Designing an antibody against HesB

The surface this antibody covers on the Fe-S cluster assembly protein HesB is a helix near the N-terminus, the loop that follows it, and a neighbouring strand and turn from late in the chain. It is a mixture of hydrophobic, polar and charged side chains. Every structure here is a model, and every verdict on binding is a prediction drawn from the modelled interface, with nothing measured.

The target sequence is: MLTLTENASTIVKTLVDQTEVGDDAGLRFSQEDPSAGALTVTTAEQPVPGDAVVESDGAKVFLDETAAVALGDQVLDANVDQSGAVQFSIIPSAAPTA

The starting antibody Fv is: VH: QVQLQQSGAELVKPGASVKLSCKASGYTGPTKLLYWVKQRPGQGLEWIGEINVETDKTNFNEKFKSKATLTVDKSSSTAYMQLSSLTSEDSAVYYCTRGIFFLYWGQGTLVTVSA VL: DIQMTQSPASLSVSVGETVTITCRASENIDRLLAWYQQKQGKSPQLLVYAASSLMDGVPSRFSGSGSGTQYSLKINSLQSEDFGSYYCQHLYSRPLTFGGGTKLEIK

Structure prediction before any mutation:
Amino acid sequence: MLTLTENASTIVKTLVDQTEVGDDAGLRFSQEDPSAGALTVTTAEQPVPGDAVVESDGAKVFLDETAAVALGDQVLDANVDQSGAVQFSIIPSAAPTA
Amino acid sequence: QVQLQQSGAELVKPGASVKLSCKASGYTGPTKLLYWVKQRPGQGLEWIGEINVETDKTNFNEKFKSKATLTVDKSSSTAYMQLSSLTSEDSAVYYCTRGIFFLYWGQGTLVTVSA
Amino acid sequence: DIQMTQSPASLSVSVGETVTITCRASENIDRLLAWYQQKQGKSPQLLVYAASSLMDGVPSRFSGSGSGTQYSLKINSLQSEDFGSYYCQHLYSRPLTFGGGTKLEIK
Repeated sequence: MLTLTENASTIVKTLVDQTEVGDDAGLRFSQEDPSAGALTVTTAEQPVPGDAVVESDGAKVFLDETAAVALGDQVLDANVDQSGAVQFSIIPSAAPTA
Repeated sequence: QVQLQQSGAELVKPGASVKLSCKASGYTGPTKLLYWVKQRPGQGLEWIGEINVETDKTNFNEKFKSKATLTVDKSSSTAYMQLSSLTSEDSAVYYCTRGIFFLYWGQGTLVTVSA
Repeated sequence: DIQMTQSPASLSVSVGETVTITCRASENIDRLLAWYQQKQGKSPQLLVYAASSLMDGVPSRFSGSGSGTQYSLKINSLQSEDFGSYYCQHLYSRPLTFGGGTKLEIK
């Protein structure tokens, strides 16, 4: 199951709040072409039937079937770049490599 | 780049109204809220309120609810704040802001209320 | 309404010193907190988002920390360009209140 960093949870909550999509809203990840390696990210009022739902610290994330497989049990992180865009990244939930 | 261009300084008499503008350009982010912030000379920042630029829905700090009216003209990407029944307490710089975590700020508009 | 208590209100320090500015929220704000720098005569600029993340281009001598109701902005080895005013703001619930500000002056 996908997990979120504190930063990702905070950013997701802020995005959903500042987009005003409703109380059940979350951030939806989908992938039209798995070979492209890119995820589409949108705000959604509710999950689409069949979505996996991840809830972390009040942040809601919805994953279509392809995105759920692609993200797996990894860790979602996020940051804000200088252009004001939110960048999502994947951190493997790896043990230390000493 | 993203720019929030605000209207020029205003010198107005007590009891009048003023309409400030904030024209957004270059913003392509996902957030829909545009905010207004007041700063009296030598003082801190006060959140006035917000408008959803797509739906026109507003939220206000209760302190400003009867003072400020927020509107948006979608065709020109311009937000407006009208301040009514001006007093000396309304003399301040007014900022518009947008973007996640109030990332983008206009240059501010100075309003001076003087008899 | 959530009150943000920012301290100190002003601080006179020398270049090279380390300063810490604090914000206390009257309720849990769940790291939905930003820090802004405002130089004299300019608009505020976002420094720190989500309590601890630095905006690109912000020097690493700045750091944000905290959770729950207690948050801090730390500036190590203060430089001449760091003087100005600093504000915290919560983004947890309406109204989205700012702290009272901290004016950082050269000693």

H: and L: mark the antibody's heavy and light chains, and residues without a prefix belong to HesB. Numbering runs sequentially along each chain. Each design is made from the current lead and compared with it, beginning with the starting Fv.

1. We begin in CDR-H1 with H:Lys32→Arg. The lysine rests against Thr19 and makes a backbone-to-backbone hydrogen bond with Gln18. Predicted affinity is essentially unchanged, so the starting design remains the lead. Arginine keeps both contacts, as we might expect when the charge is conserved and the bond belongs to the main chain.

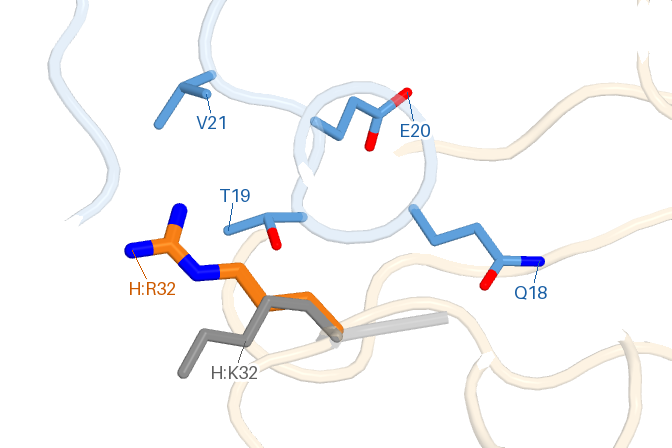
H:Lys32→Arg beside Gln18, Thr19 and Glu20, with the old side chain in gray, the new one in orange and target residues in blue. Here and below, any dashes link polar atoms that lie close in one sampled model; the text goes by what most predictions agree on, which may be fewer bonds.

2. In the same loop, H:Pro30→Met replaces a proline lying against Leu15. This design scores level with the lead and is set aside. Methionine still meets Leu15 and also reaches Thr42, but the added packing may be offset by the loss of proline's rigidity.

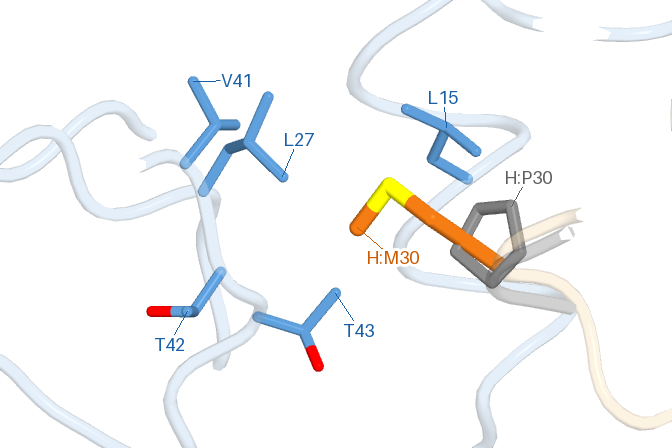
H:Pro30→Met with Leu15, Thr42 and nearby target residues.

3. Now three changes come together: H:Leu33→Gln, H:Phe101→Leu and L:Met55→Thr. The leucine contacts Gln18 and Glu20, bonding to Gln18 backbone to backbone, while the phenylalanine packs against Thr14 and the methionine against Val80. The design scores far below the lead. The model cannot place the antibody with confidence, so we have no new contacts to read. Giving up hydrophobic surface in three loops may be too much, but we cannot single out one change.

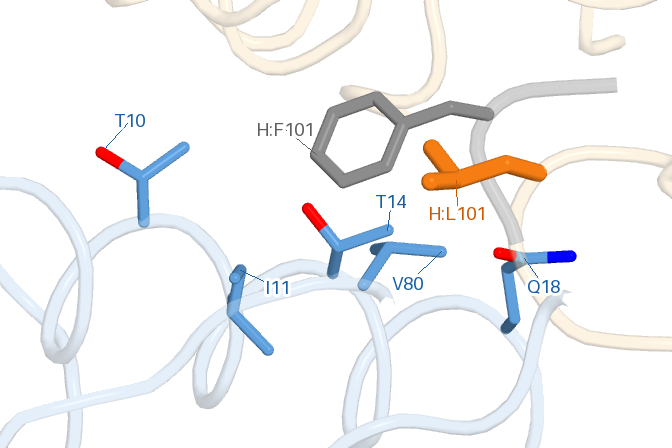
H:Phe101→Leu with Ile11, Thr14, Gln18 and Val80.

4. Next come H:Tyr35→His, H:Asn59→Tyr and L:Asp56→Asn. The original residues hydrogen-bond to Gln18, Glu20 and Gln82, respectively. Predicted affinity decreases, and we keep the lead. The shorter histidine only grazes Gln18, the new tyrosine finds no stable partner, and L:Asn56 touches Gln82 without the bond. The lost hydrogen bonds plausibly share the blame.

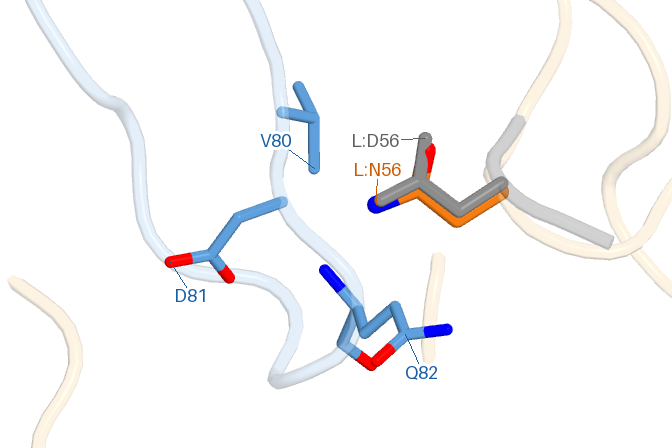
L:Asp56→Asn next to Val80, Asp81 and Gln82.

5. In CDR-H3, H:Phe101→Asn exchanges the ring that sits on Thr14 for a small amide. By the model, this design is much less likely to bind. Asparagine merely brushes Thr14, Gln18 and Val80. This change stands alone, so we can infer that the space beside the helix needs a large nonpolar group to fill it.

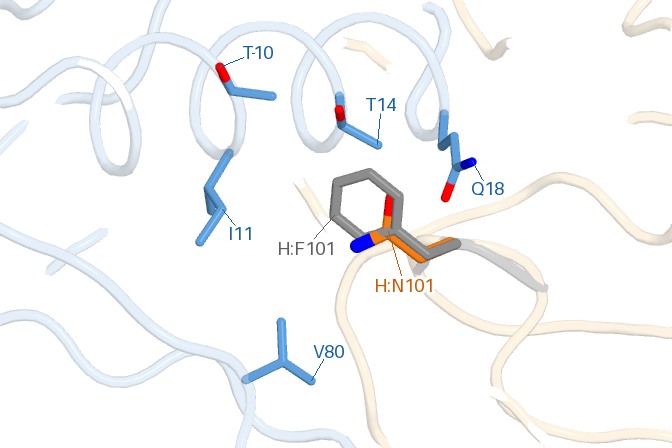
H:Phe101→Asn among Ile11, Thr14, Gln18 and Val80.

6. This design combines H:Leu103→Trp, L:Ala50→Gly and L:Ser53→Asn. The leucine touches Gly84, the alanine touches Thr10, and the serine hydrogen-bonds to Asn7. Predicted affinity is lower than the lead's. Tryptophan adds contact with Val80 and a bond to the Gln82 backbone, and asparagine keeps the Asn7 bond. However, glycine hardly reaches Thr10, L:Tyr49 loses Ile11 and Asn79, and L:Met55 loses Val80. The loosened light-chain packing may outweigh the gains, though the changes cannot be separated.

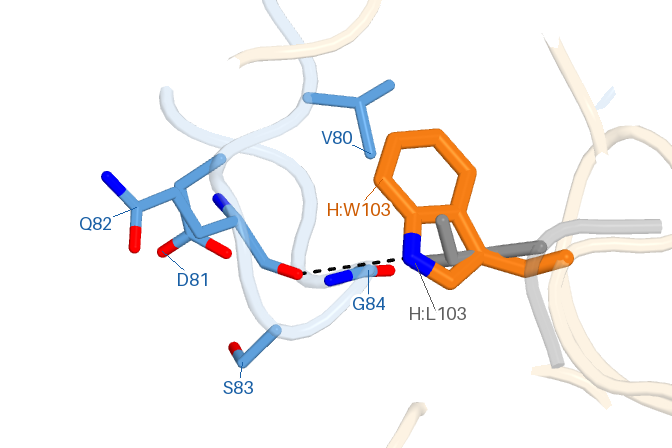
H:Leu103→Trp alongside the target stretch from Val80 to Gly84.

7. In CDR-L2, L:Ser53→Met removes the hydroxyl that bonds to Asn7. Predicted affinity increases, and this design becomes the current lead. Methionine lies against both Asn7 and Asn79, spanning helix and strand. L:Arg31 now hydrogen-bonds to Asn7, while L:Met55 slips off Val80. The likely benefit is that a long, flexible side chain covers more surface while another residue satisfies Asn7.

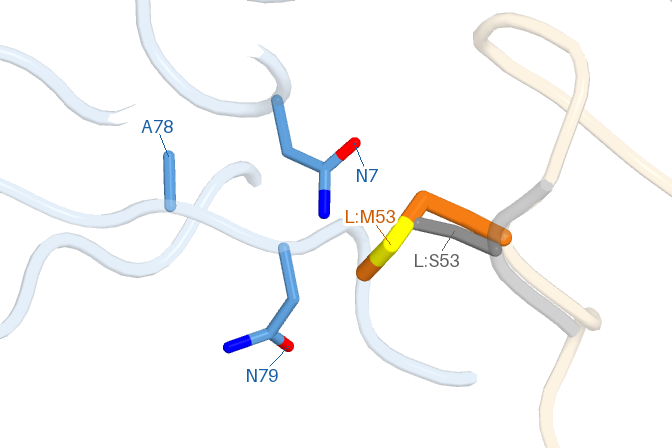
L:Ser53→Met with Asn7, Ala78 and Asn79.

8. Further along that loop, L:Asp56→Leu replaces an aspartate resting on Gln82. The model sees no real difference, and the lead stands. Leucine makes the same contact, and L:Met55 returns to Val80. This position at the edge of the site does not appear to need a charge.

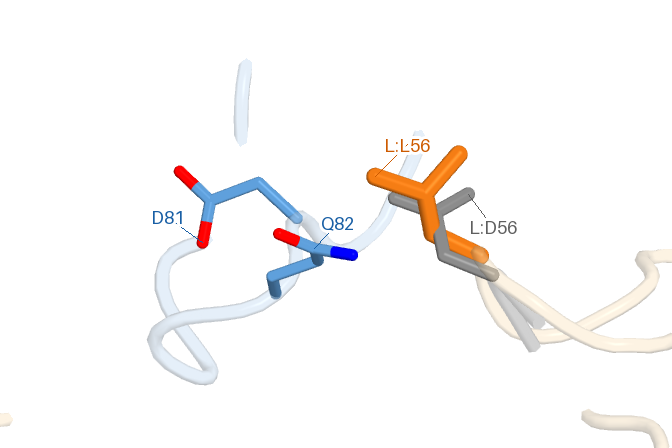
L:Asp56→Leu beside Asp81 and Gln82.

9. Back on the heavy chain, we have H:Leu33→Tyr, where the leucine lies against Gln18 and Glu20. Predicted affinity holds steady, so the change is not kept. Tyrosine touches the same pair, and H:Glu50 no longer sits close to the like-charged Glu20. The extra bulk finds no new partner, which may be why it earns nothing.

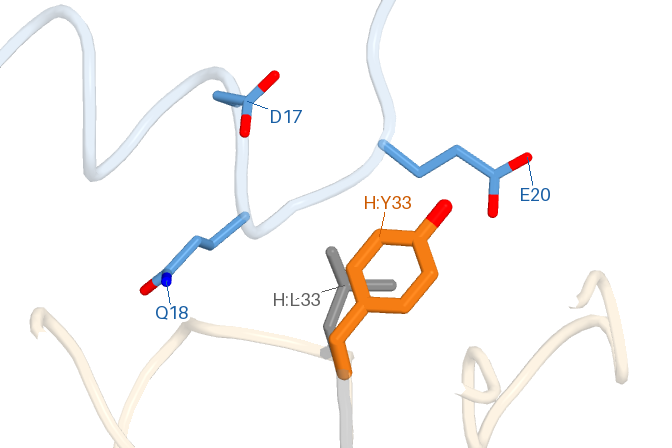
H:Leu33→Tyr with Asp17, Gln18 and Glu20.

10. L:Ala50→Asn alters the small residue that packs against Thr10. Predicted affinity is far lower. Asparagine still touches Thr10, but L:Arg31 loses its bond to Asn7, and distant H:Asn52 and H:Lys57 lose their polar links to Glu20. Added contacts with Val80 and Val86 do not compensate. The larger, polar group probably fits poorly against the helix and shifts the whole antibody.

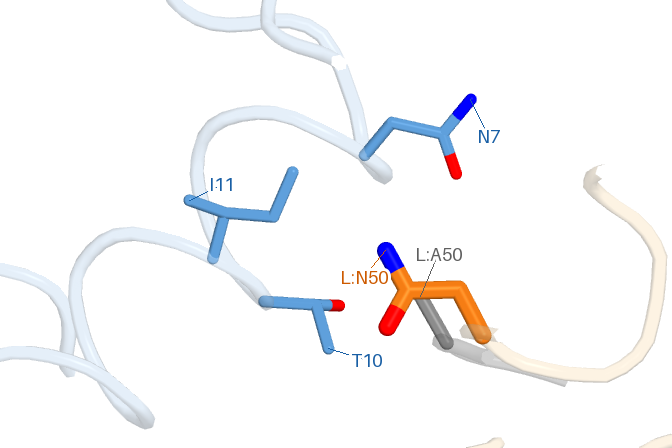
L:Ala50→Asn facing Asn7, Thr10 and Ile11.

11. In CDR-L1 we try L:Asp30→Val. The aspartate forms a salt bridge with Lys13 in the starting design, though in the current lead it only skims Lys13 and Thr10. The design scores below the lead. Valine contacts the target's Asp57 instead, while the heavy chain loses polar links to Glu20 and the Gly84 backbone. An acid near Lys13 may help orient the antibody even without a steady bridge.

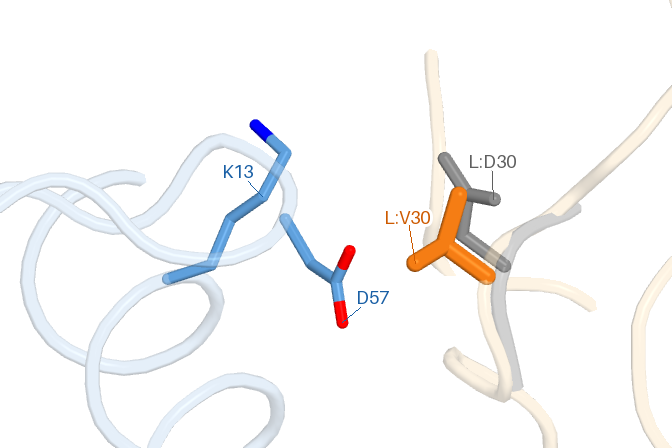
L:Asp30→Val with the target's Lys13 and Asp57.

12. Here we combine H:Lys32→Tyr, H:Leu33→Trp and H:Phe101→Gly. The lysine holds the Gln18 backbone and touches Thr19, the leucine meets Gln18 and Glu20, and the phenylalanine now covers Thr14 and Val80. Predicted affinity decreases sharply. Tryptophan keeps leucine's partners and bonds to the Gln18 backbone, but neither tyrosine nor glycine makes a lasting contact, and L:Tyr49 loses its bond to the Val80 backbone. Given design 5, the missing phenylalanine is a strong suspect, although the other changes may contribute.

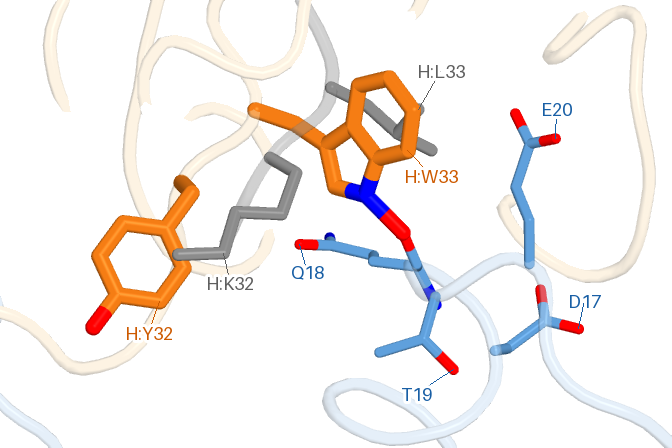
H:Leu33→Trp and H:Lys32→Tyr along Asp17, Gln18, Thr19 and Glu20.

13. The next set is H:Lys32→Arg, H:Tyr35→Lys and L:Ala50→Val. The old residues contact Gln18 and Thr19, hydrogen-bond to Gln18, and pack on Thr10, respectively. The model finds this design far less likely to bind. All three replacements keep those contacts, and H:Lys57 loses its salt bridge to Glu20, which hardly explains so large a drop. Since the arginine is harmless in design 1, suspicion falls on crowding by valine or on burying lysine's charge.

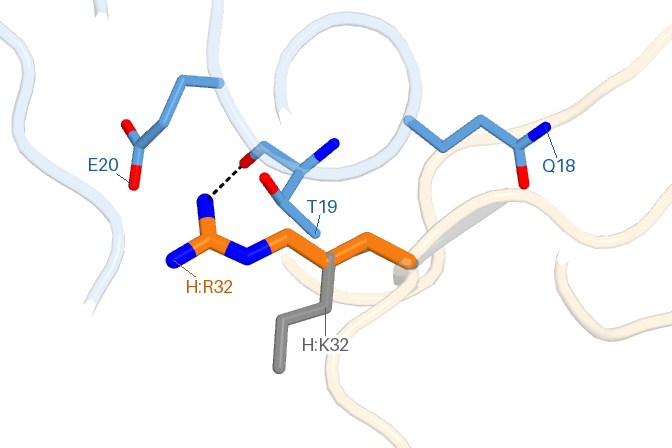
H:Lys32→Arg with Gln18, Thr19 and Glu20.

14. In CDR-H2, H:Lys57→Ala trims a side chain that packs against Glu20 and forms a salt bridge with it. The design scores about even with the lead, which stays. Alanine makes no stable contact, and H:Asn52 also lets go of Glu20, while H:Glu50 is no longer near that acid. The bridge may be worth little, or the relief of repulsion may balance its loss.

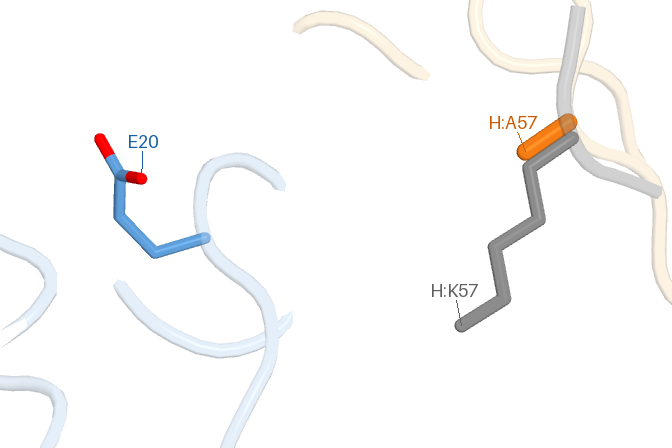
H:Lys57→Ala near Glu20.

15. H:Leu33→Asn puts a small amide where leucine meets Gln18 and Glu20. This design scores above the lead and replaces it. Asparagine stays on Gln18, leaves Glu20, and restores the backbone-to-backbone bond with Gln18 seen in the starting design. H:Pro30 and H:Asn52 gain hydrogen bonds to Thr19, and H:Lys57 moves from Glu20 to Val21. Both the H:Asn52 bond to Glu20 and the H:Glu50 repulsion disappear. A short polar residue seems to let the antibody settle against the main chain at the end of the helix.

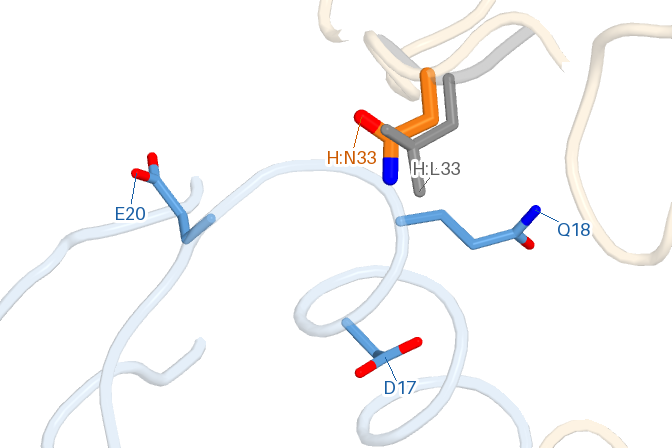
H:Leu33→Asn with Asp17, Gln18 and Glu20.

16. Nearby, H:Thr31→Ile changes a residue that packs against Leu15 and Gln18. Predicted affinity barely moves, and the lead is retained. Isoleucine keeps both partners, H:Lys32 gains a salt bridge to Glu20, and H:Ile100 loses Thr14. Either branched side chain appears to suit this spot.

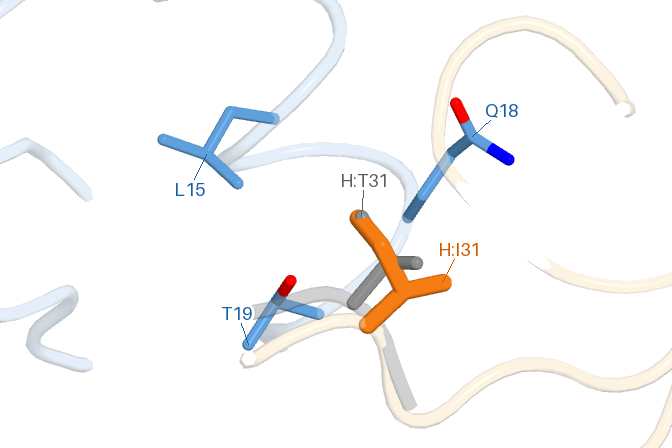
H:Thr31→Ile against Leu15, Gln18 and Thr19.

17. Now we take H:Thr31→Ile, H:Lys32→Arg and H:Glu54→Arg together. The threonine touches Leu15 and Gln18, the lysine engages Gln18 and Thr19, and the glutamate has no regular partner. Predicted affinity is higher, and all three changes enter the lead. The first two positions keep their contacts, H:Arg32 adds a salt bridge to Glu20, and H:Arg54 bridges to both Glu20 and Glu45, while H:Ile100 again loses Thr14. Reversing the charge beside two target acids is a plausible explanation, since the other changes are neutral singly. But H:Arg54 is never tested alone, so the credit belongs to the trio.

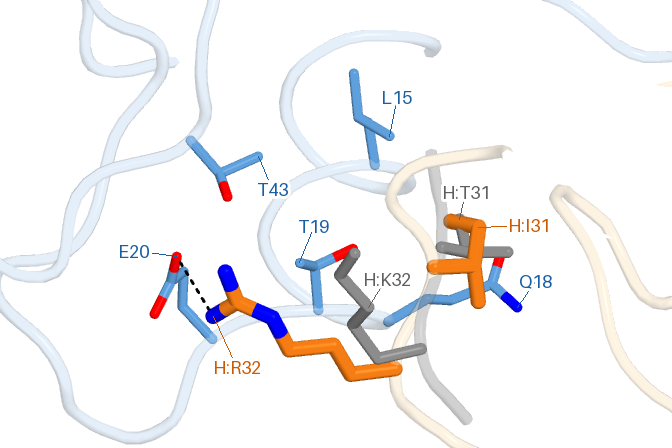
H:Lys32→Arg and H:Thr31→Ile with Leu15, Gln18, Thr19 and Glu20.

Design 17 is the best overall, carrying L:Ser53→Met, H:Leu33→Asn, H:Thr31→Ile, H:Lys32→Arg and H:Glu54→Arg. Its interface is modelled with confidence, and its predicted affinity is far higher than that of the starting Fv.

Its sequence is: VH: QVQLQQSGAELVKPGASVKLSCKASGYTGPIRNLYWVKQRPGQGLEWIGEINVRTDKTNFNEKFKSKATLTVDKSSSTAYMQLSSLTSEDSAVYYCTRGIFFLYWGQGTLVTVSA VL: DIQMTQSPASLSVSVGETVTITCRASENIDRLLAWYQQKQGKSPQLLVYAASMLMDGVPSRFSGSGSGTQYSLKINSLQSEDFGSYYCQHLYSRPLTFGGGTKLEIK

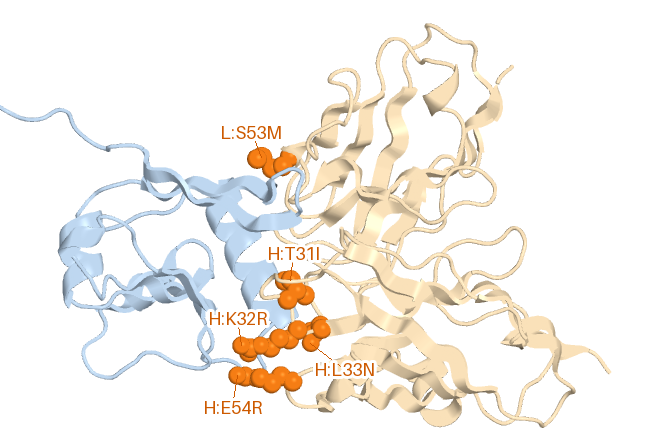
The final complex, with HesB in pale blue, the antibody in pale orange and the side chains that differ from the start as orange spheres.

So what does HesB want from a binder? The predictions favor hydrophobic cover over Ile11, Thr14, Leu15 and Val80, supplied by H:Phe101, H:Ile100 and L:Tyr49. They favor alanine at L:50 against Thr10, and a long nonpolar side chain at L:53 over Asn7.

At the end of the helix, they favor hydrogen bonds. H:Tyr35 binds Gln18, the backbones of H:32 and H:33 pair with it, and the short amide of H:Asn33 reaches the Asp17 backbone. Around the rim, the best design matches charges, with arginines facing Glu20, Glu45, Asp17 and Glu6, and L:Asp30 facing Lys13.

The predictions argue against shrinking H:Phe101, enlarging L:Ala50 or making L:Asp30 hydrophobic, and more tentatively against replacing H:Tyr35. H:30, H:31, H:57 and L:56 each tolerate the substitution tested alone there, but an added contact does not by itself raise predicted affinity.